# Shaping a minibinder against a CBM6 domain-containing protein

The surface that this binder covers on its target, a CBM6 domain-containing protein, is made of beta strands and their adjoining loops. It is largely polar, with threonines and asparagines interspersed among a few charged and hydrophobic side chains. The binder is a 92-residue minibinder that meets this surface with strands and loops of its own. All structures and binding outcomes described here are computed, and none has been measured.

Target sequence: MPVVSDFITILADTQQRTVESPNGLTITQGFDTGGRHSPGTAYISFMVRGLTSGDPNVFVNDTNVGNLFRNDGNWQTQTVTLAGSVLNNGNNVLRISSVPGDSFDVRSVICHFHQDV

Starting binder sequence: SKYPFEIIDARILKLIDNKGEPYELVELVIKIDGEEFYYEVDLRREGENEYEVINGPQGDPIPDSVTEEEIIEGAIEYLEENPDVETIDPFN

Modelled complex:
Amino acid sequence: MPVVSDFITILADTQQRTVESPNGLTITQGFDTGGRHSPGTAYISFMVRGLTSGDPNVFVNDTNVGNLFRNDGNWQTQTVTLAGSVLNNGNNVLRISSVPGDSFDVRSVICHFHQDV
Amino acid sequence: SKYPFEIIDARILKLIDNKGEPYELVELVIKIDGEEFYYEVDLRREGENEYEVINGPQGDPIPDSVTEEEIIEGAIEYLEENPDVETIDPFN
């Protein structure tokens, strides 16, 4: 069966900031990878600005796939890699865990994966 | 109170696992000895007012004055007493 490279935009909007309160710190977003090819590697790219006090973990579904890194006030592309099998053949939830007392922006969050055709 | 801490805020995130099964992550802010601590507890609703604990509290280190079991039991009781807790559904 042929396999192609594909992507889905998880967050297309400009900026999403984590506020300092715990209830405002977790970023969550659903995305659909129906038809994904389970073997191999996928990755998620992020544009991140303003992480100052912690390195928030990144989860896809219930799997910790890595973390974002503290950076300066400039936009920086960061990536996490994950096994294709972490993606569901259907709906997923991306979560960036909260970091109390931190405030940062995330945009242009894109999952790159392989699709069975 | 019944616990050596006070839960001062909570939020529920509706999540799915890597088999596509739903579960709930409960974010907690609790006050222990005048300090605020942040924990996440993963639960699966088994029925009305019944929860399976998937993962115990993760987040800040837990002080010696408090047990994981107390945090879990306190969280479940808090959710039962506070049905208006903010719930986030990432697909809505």
């Amino acid at each position: 069966m042929p396999v192609v490279s594909d992507f889905i935009t998880i967050l297309a909007d400009t900026q999403q900031r984590t506020v300092e309160s715990p209830n405002g710190l977790t970023i969550t977003q659903g995305f659909d990878t129906g038809g994904r090819h389970s073997p191999g590697t996928a990755y998620i790219s992020f544009m991140v600005r303003g992480l100052t006090s912690g390195d928030p973990n990144v989860f896809v579904n219930d799997t910790n796939v890595g973390n974002l890194f503290r950076n300066d006030g400039n936009w920086q592309t960061q990536t996490v890699t994950l096994a294709g099998s972490v993606l569901n053949n259907g709906n997923n939830v991306l979560r960036i865990s909260s970091v109390p007392g931190d405030s940062f922006d995330v945009r242009s969050v894109i999952c790159h994966f392989h699709q069975d055709v | 109170s019944k616990y050596p801490f006070e839960i001062i805020d909570a939020r529920i995130l509706k999540l799915i696992d890597n088999k596509g099964e739903p579960y709930e992550l409960v974010e907690l802010v609790i006050k222990i000895d005048g300090e605020e601590f942040y924990y996440e507890v993963d639960l699966r609703r088994e029925g009305e007012n019944e929860y399976e604990v998937i993962n115990g509290p993760q987040g800040d280190p837990i002080p010696d004055s408090v047990t994981e079991e107390e945090i879990i039991e306190g969280a479940i009781e808090y959710l039962e007493e506070n049905p208006d807790v903010e719930t986030i559904d990432p697909f809505n």

Each round applies one or more swaps to the current lead, the best design so far, and compares the variant with it. The starting binder is the first lead.

1. The first swap is N55->R, in the binder's fourth strand, where the asparagine has no lasting contact with the target. The variant is predicted to bind less tightly than the current lead and is set aside. No reliable bound arrangement emerges, so the contacts cannot explain the loss.

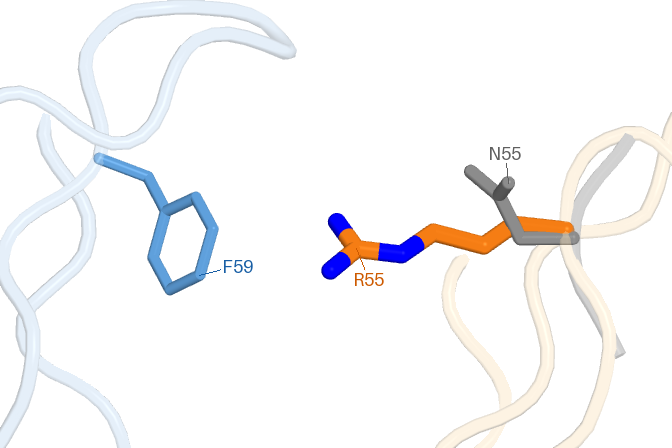
Binder swap N55->R near target F59, with the old side chain in gray, the new one in orange and the target in blue. The close-ups each come from a single predicted structure, whose polar contacts are dashed; the description keeps to bonds found in a majority of the models.

2. E40->Y replaces a glutamate in the binder's third strand that forms a salt bridge with target R95. The swap probably impairs binding, according to the prediction, and is dropped. The variant cannot be placed on the target with confidence. A likely reason is that tyrosine, although able to hydrogen bond, has no negative charge to pair with the arginine.

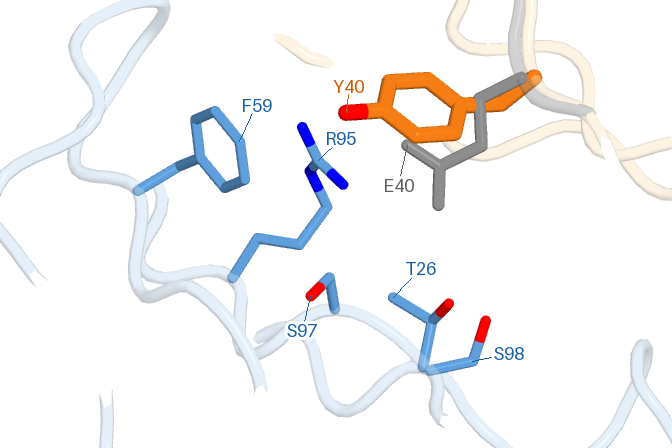
Binder swap E40->Y with target T26, F59, R95, S97 and S98.

3. E40->T exchanges the same partner of target R95 for a small polar residue. This binder is computed to bind more weakly than the current lead, so the glutamate stays. The pose is again uncertain. Threonine generally suits a strand, but it is short and neutral, and presumably cannot stand in for the salt bridge.

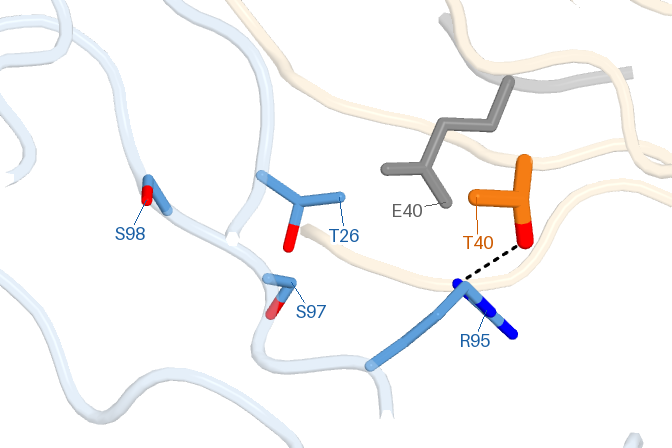
Binder swap E40->T with target T26, R95, S97 and S98.

4. E40->W puts a large aromatic ring in place of the glutamate that pairs with target R95. The prediction flags a possible loss of affinity, and the lead is unchanged. Tryptophan can stack against arginine, but no dependable complex supports that here. The different replacements share a lack of charge, which suggests that charge matters more than size.

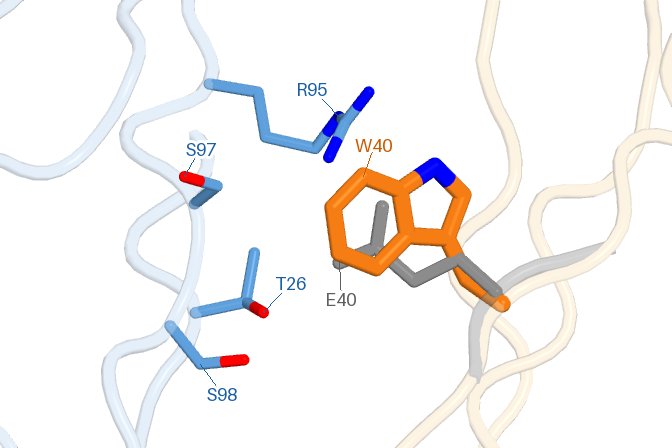
Binder swap E40->W with target T26, R95, S97 and S98.

5. L13->H changes a leucine in the binder's first strand that rests against target T28. In predicted binding, the advantage goes to the variant by a wide margin, and it becomes the current lead. The histidine keeps that contact, adds a hydrogen bond to T28 and reaches target T26. Nearby, binder L15 now meets target T28, while binder L25 lies against target T26 and binder Y38 hydrogen bonds to it. Threonine offers both a methyl group and a hydroxyl, so a ring that can pack and hydrogen bond plausibly suits this patch better than leucine.

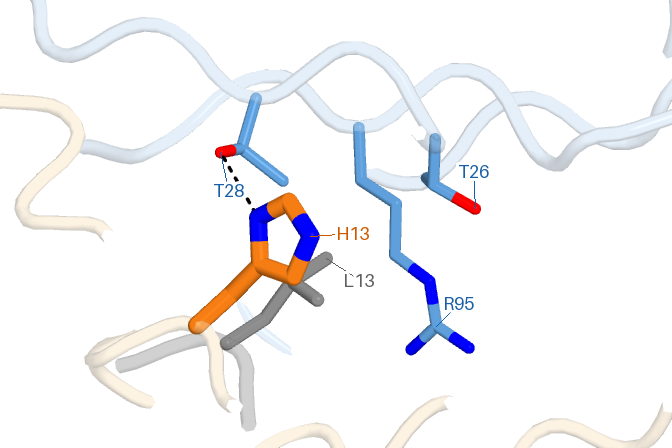
Binder swap L13->H with target T26, T28 and R95.

6. This round combines L25->I, G59->A and P90->S. Binder L25, in the second strand, contacts target T26 and R95, while the loop glycine has no regular partner. The loop proline sits against target T28, Q29 and V93 and shares a backbone hydrogen bond with target G30. In the models, the combination appears to compromise binding severely, and it is discarded. No clear pose remains. Losing the proline's rigidity or reshaping the leucine could be responsible, but the effects cannot be separated.

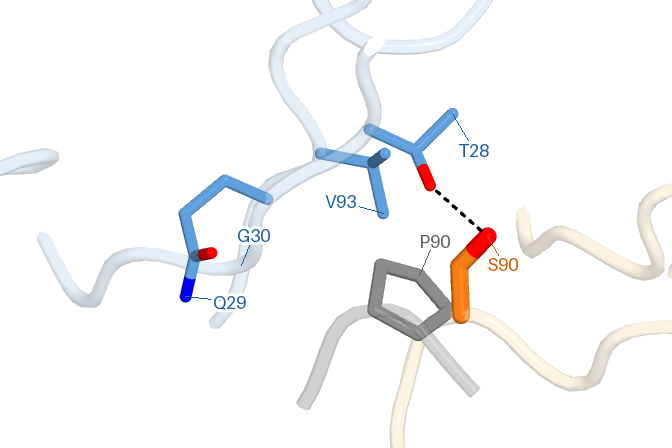
Binder swap P90->S with target T28, Q29, G30 and V93.

7. G20->D adds an acidic side chain in the binder's second strand, where glycine only grazes target N88. The variant is predicted to bind about as tightly as the current lead, which keeps its glycine. The aspartate makes similarly faint contact with N88, so it seems to be accommodated without adding anything useful.

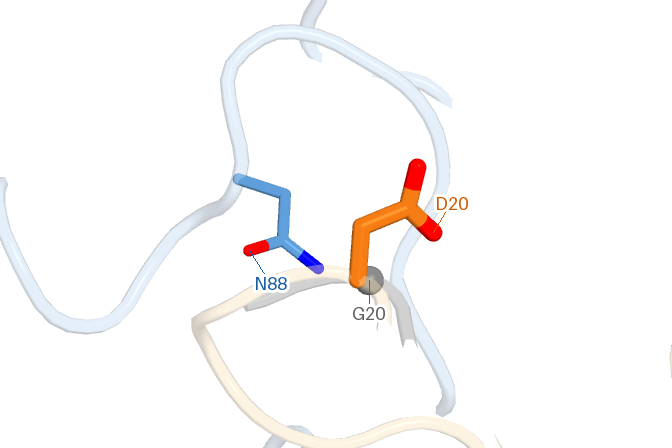
Binder swap G20->D beside target N88.

8. I16->P replaces an isoleucine in the binder's first strand that nestles against target N91, N92 and V93. The swap is expected to impair binding greatly and is not kept. Proline still touches N92 and V93 but loses N91. Binder L25 and E27 lose contacts with target T26, and binder P90 with target Q29, although new ones form with target G24, V86 and N88. Proline lacks a backbone NH and fits strands poorly, so it may shift the way the whole sheet sits.

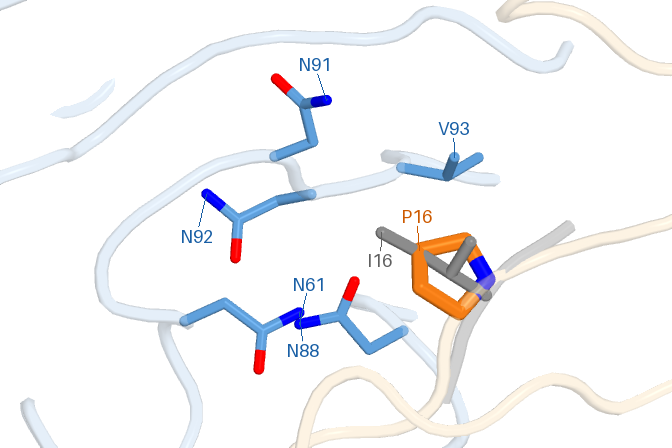
Binder swap I16->P with target N61, N88, N91, N92 and V93.

9. R11->I, H13->L and E40->Q come together. In the binder's first strand, R11 leans on target L25 and H13 engages target T26 and T28. Binder E40 pairs with target R95 and, in this lead, hydrogen bonds to target T26, S97 and the backbone of S98. This binder is computed to bind far more weakly than the current lead and is rejected. Its position on the target is unresolved. Undoing the swap from round 5 and neutralizing the glutamate are both plausible costs, though neither is isolated here.

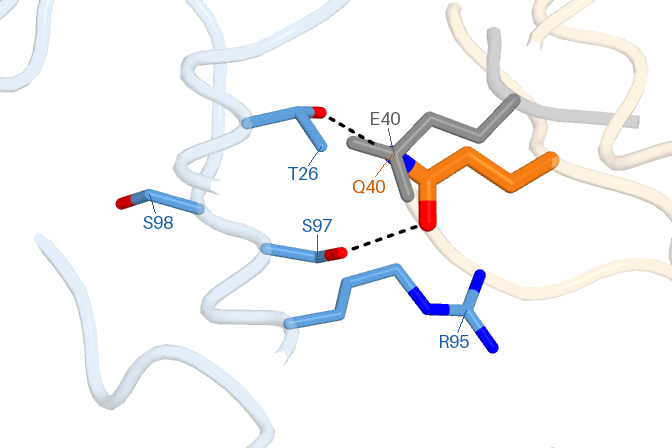
Binder swap E40->Q with target T26, R95, S97 and S98.

10. The next swaps are N18->F, K19->A and L25->Y. In a binder loop, N18 makes a backbone hydrogen bond to target D62 and K19 brushes target N88, while binder L25 lies against target T26 and R95. The prediction flags a possible large loss of affinity, and the lead stands. There is no trustworthy pose to inspect. The added aromatic rings might crowd the interface, but no single swap can be blamed.

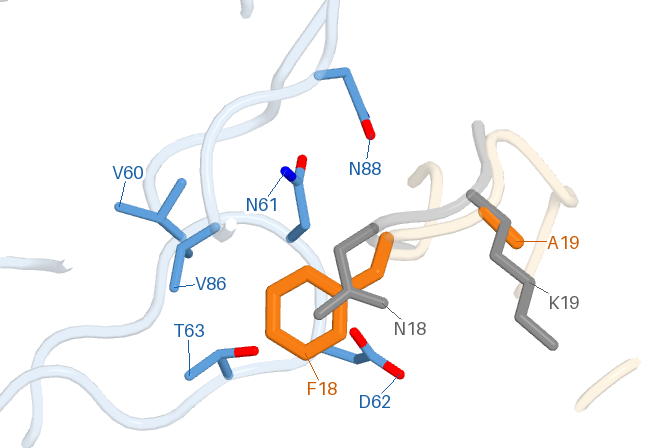
Binder swaps N18->F and K19->A with target residues including N61, D62, V86 and N88.

11. N55->R is tried on the lead carrying H13, where the fourth-strand asparagine still has no steady partner. Predicted binding favors the variant, which becomes the current lead. The arginine lies against target F59 and hydrogen bonds to the backbone of target D62, gains that apparently outweigh the nearby positive charge of target R95. The same swap fares worse in round 1, and the backgrounds differ only at binder position 13. Perhaps the histidine seats the binder so that the arginine's reach becomes useful.

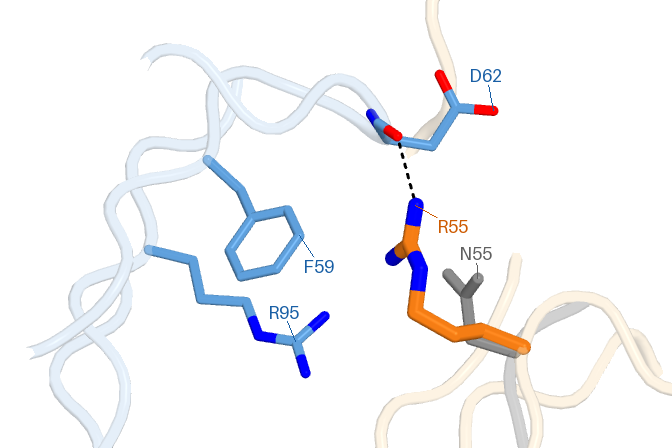
Binder swap N55->R with target F59, D62 and R95.

12. T87->I makes a binder loop residue more hydrophobic, at a spot with no persistent target contact. In the models, the swap appears neutral for binding, and the lead keeps its threonine. Isoleucine finds no partner either, which probably explains why so little changes.

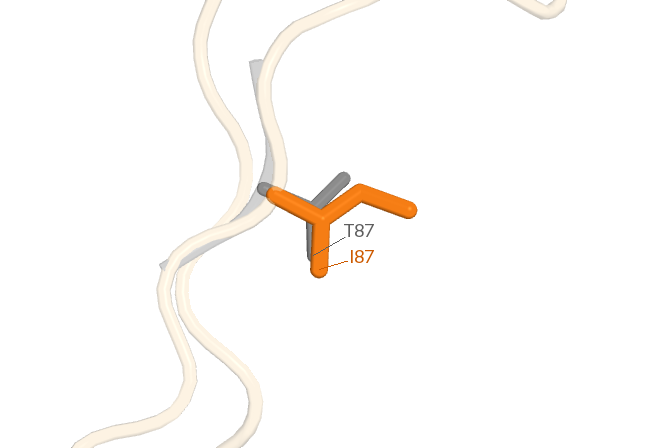
Binder swap T87->I, with no target residue close enough to be drawn.

13. E40->L puts a hydrocarbon side chain where the binder's glutamate bridges to target R95 and hydrogen bonds to target T26, S97 and S98. The variant is predicted to bind much less tightly than the current lead and is dropped. It yields no convincing complex. Leucine supplies neither charge nor side-chain hydrogen bonds, which strengthens the inference that this polar site needs a carboxylate.

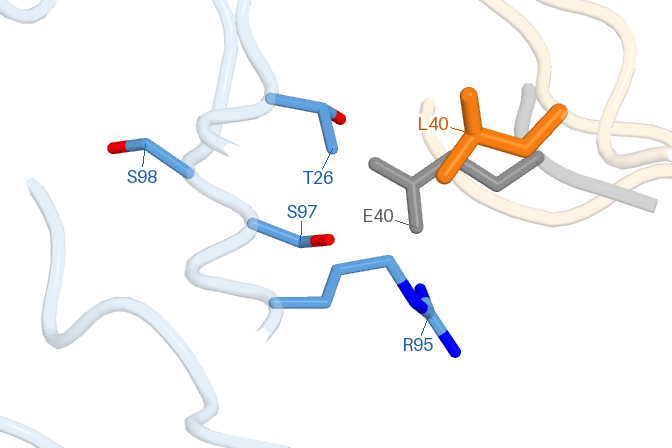
Binder swap E40->L with target T26, R95, S97 and S98.

14. This round joins D9->Y, H13->N and P90->Q. Binder D9, in the first strand, skims target N23, and binder H13 engages target T26 and T28. The binder's loop proline contacts target T28, Q29, G30 and V93. The set is expected to impair binding badly and is not carried forward. Without a reliable pose, the cause stays open. Asparagine may not reproduce the packing of the histidine ring, and glutamine may loosen a loop that proline holds in shape.

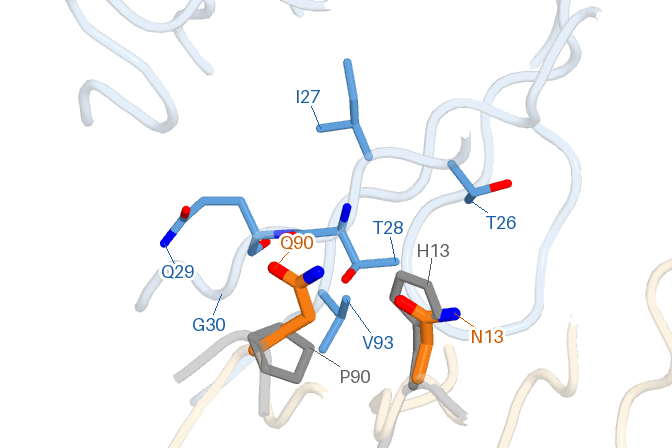
Binder swaps P90->Q and H13->N with target T26 through G30 and V93.

15. E36->K, in the binder's third strand, accompanies the loop swaps G59->Y and D60->Y. None of the old residues touches the target consistently. This binder is computed to bind more strongly than the current lead and takes its place. Binder Y59 rests on target N57 and F59 and hydrogen bonds to target N64. Binder Y60 meets target P100 and hydrogen bonds to the backbone of target S98, a contact that binder E40 gives up. The lysine only just reaches target P22. The tyrosines plausibly help by widening the interface, but the gain belongs to the set as a whole.

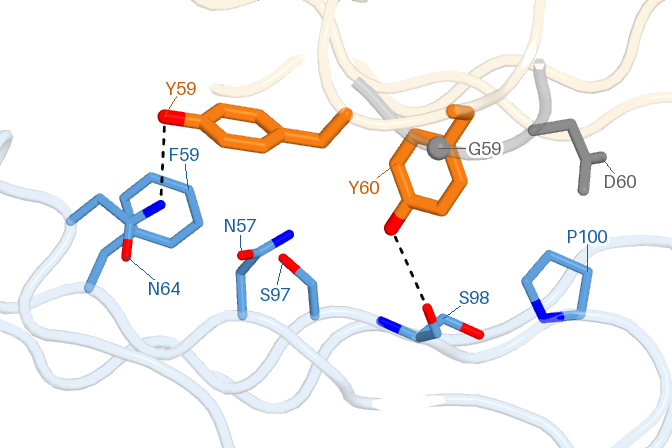
Binder swaps G59->Y and D60->Y with target N57, F59, N64, S97, S98 and P100.

16. K19->R exchanges one positive side chain for another in a binder loop that lightly touches target N88. The prediction flags a possible large drop in affinity, so the lysine stays. Arginine's contact with N88 is just as slight. Farther away, binder Y59 leaves target N57 and F59 for target S97, and binder Y23 loses its packing against target N61. That rearrangement may be the cost, but the local contacts do not explain why it happens.

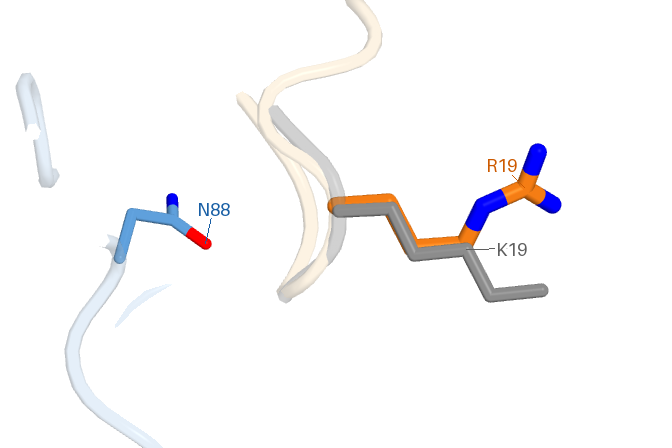
Binder swap K19->R beside target N88.

17. I16->K, V29->Q and R55->D alter the binder's first, second and fourth strands. The isoleucine sits against target N91, N92 and V93, the valine against target P22, and the arginine engages target F59 and D62. In predicted binding, the current lead has a large advantage and is retained. The lysine and glutamine make only glancing contact with target D62 and P22, respectively, and the aspartate has no steady partner. Binder Y23 gains a hydrogen bond to target D62, but binder D17 leaves that residue and binder L15 leaves target V93. Lost packing at several sites is a likely cause.

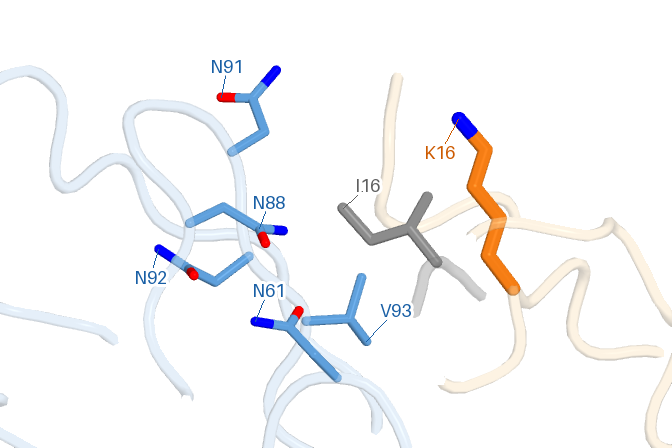
Binder swap I16->K with target N61, N88, N91, N92 and V93.

The best design overall is the lead from round 15, carrying L13->H, E36->K, N55->R, G59->Y and D60->Y. It is predicted to bind far better than the starting binder, and its interface is modelled with confidence.

Final binder sequence: SKYPFEIIDARIHKLIDNKGEPYELVELVIKIDGEKFYYEVDLRREGENEYEVIRGPQYYPIPDSVTEEEIIEGAIEYLEENPDVETIDPFN

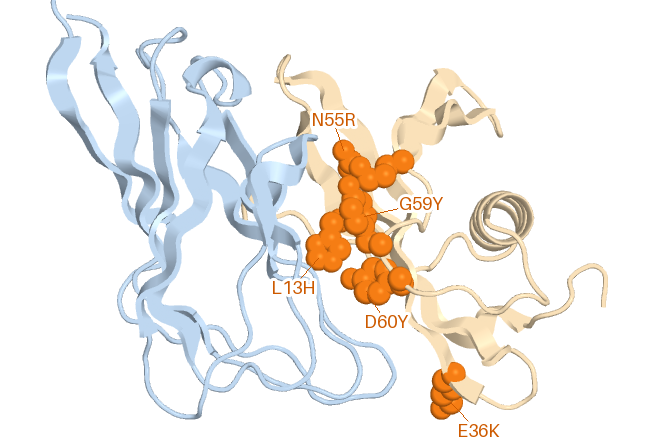
The whole final complex, with the target in pale blue, the binder in pale orange and the side chains that differ from the start as orange spheres.

Against this target, the predictions favor a polar center with close packing around it. Binder position 40 does best with glutamate, which pairs with target R95, as binder D42 also does, and hydrogen bonds to target T26 and S97. Binder position 13 favors histidine over leucine, apparently because it can both pack and hydrogen bond at target T28. Binder L15, I16, P90 and F91 supply nonpolar packing around target V93, although only I16 is tested alone.

With H13 in place, the predictions also favor reaching toward target F59 and P100, through arginine at binder position 55 and tyrosines at 59 and 60, the latter tested only together with K36. They disfavor neutral replacements for binder E40, proline at binder position 16 and even the conservative arginine at 19. Combinations that disturb binder L25 or P90 also fare poorly, while the swaps tried at binder positions 20 and 87 bring no predicted benefit.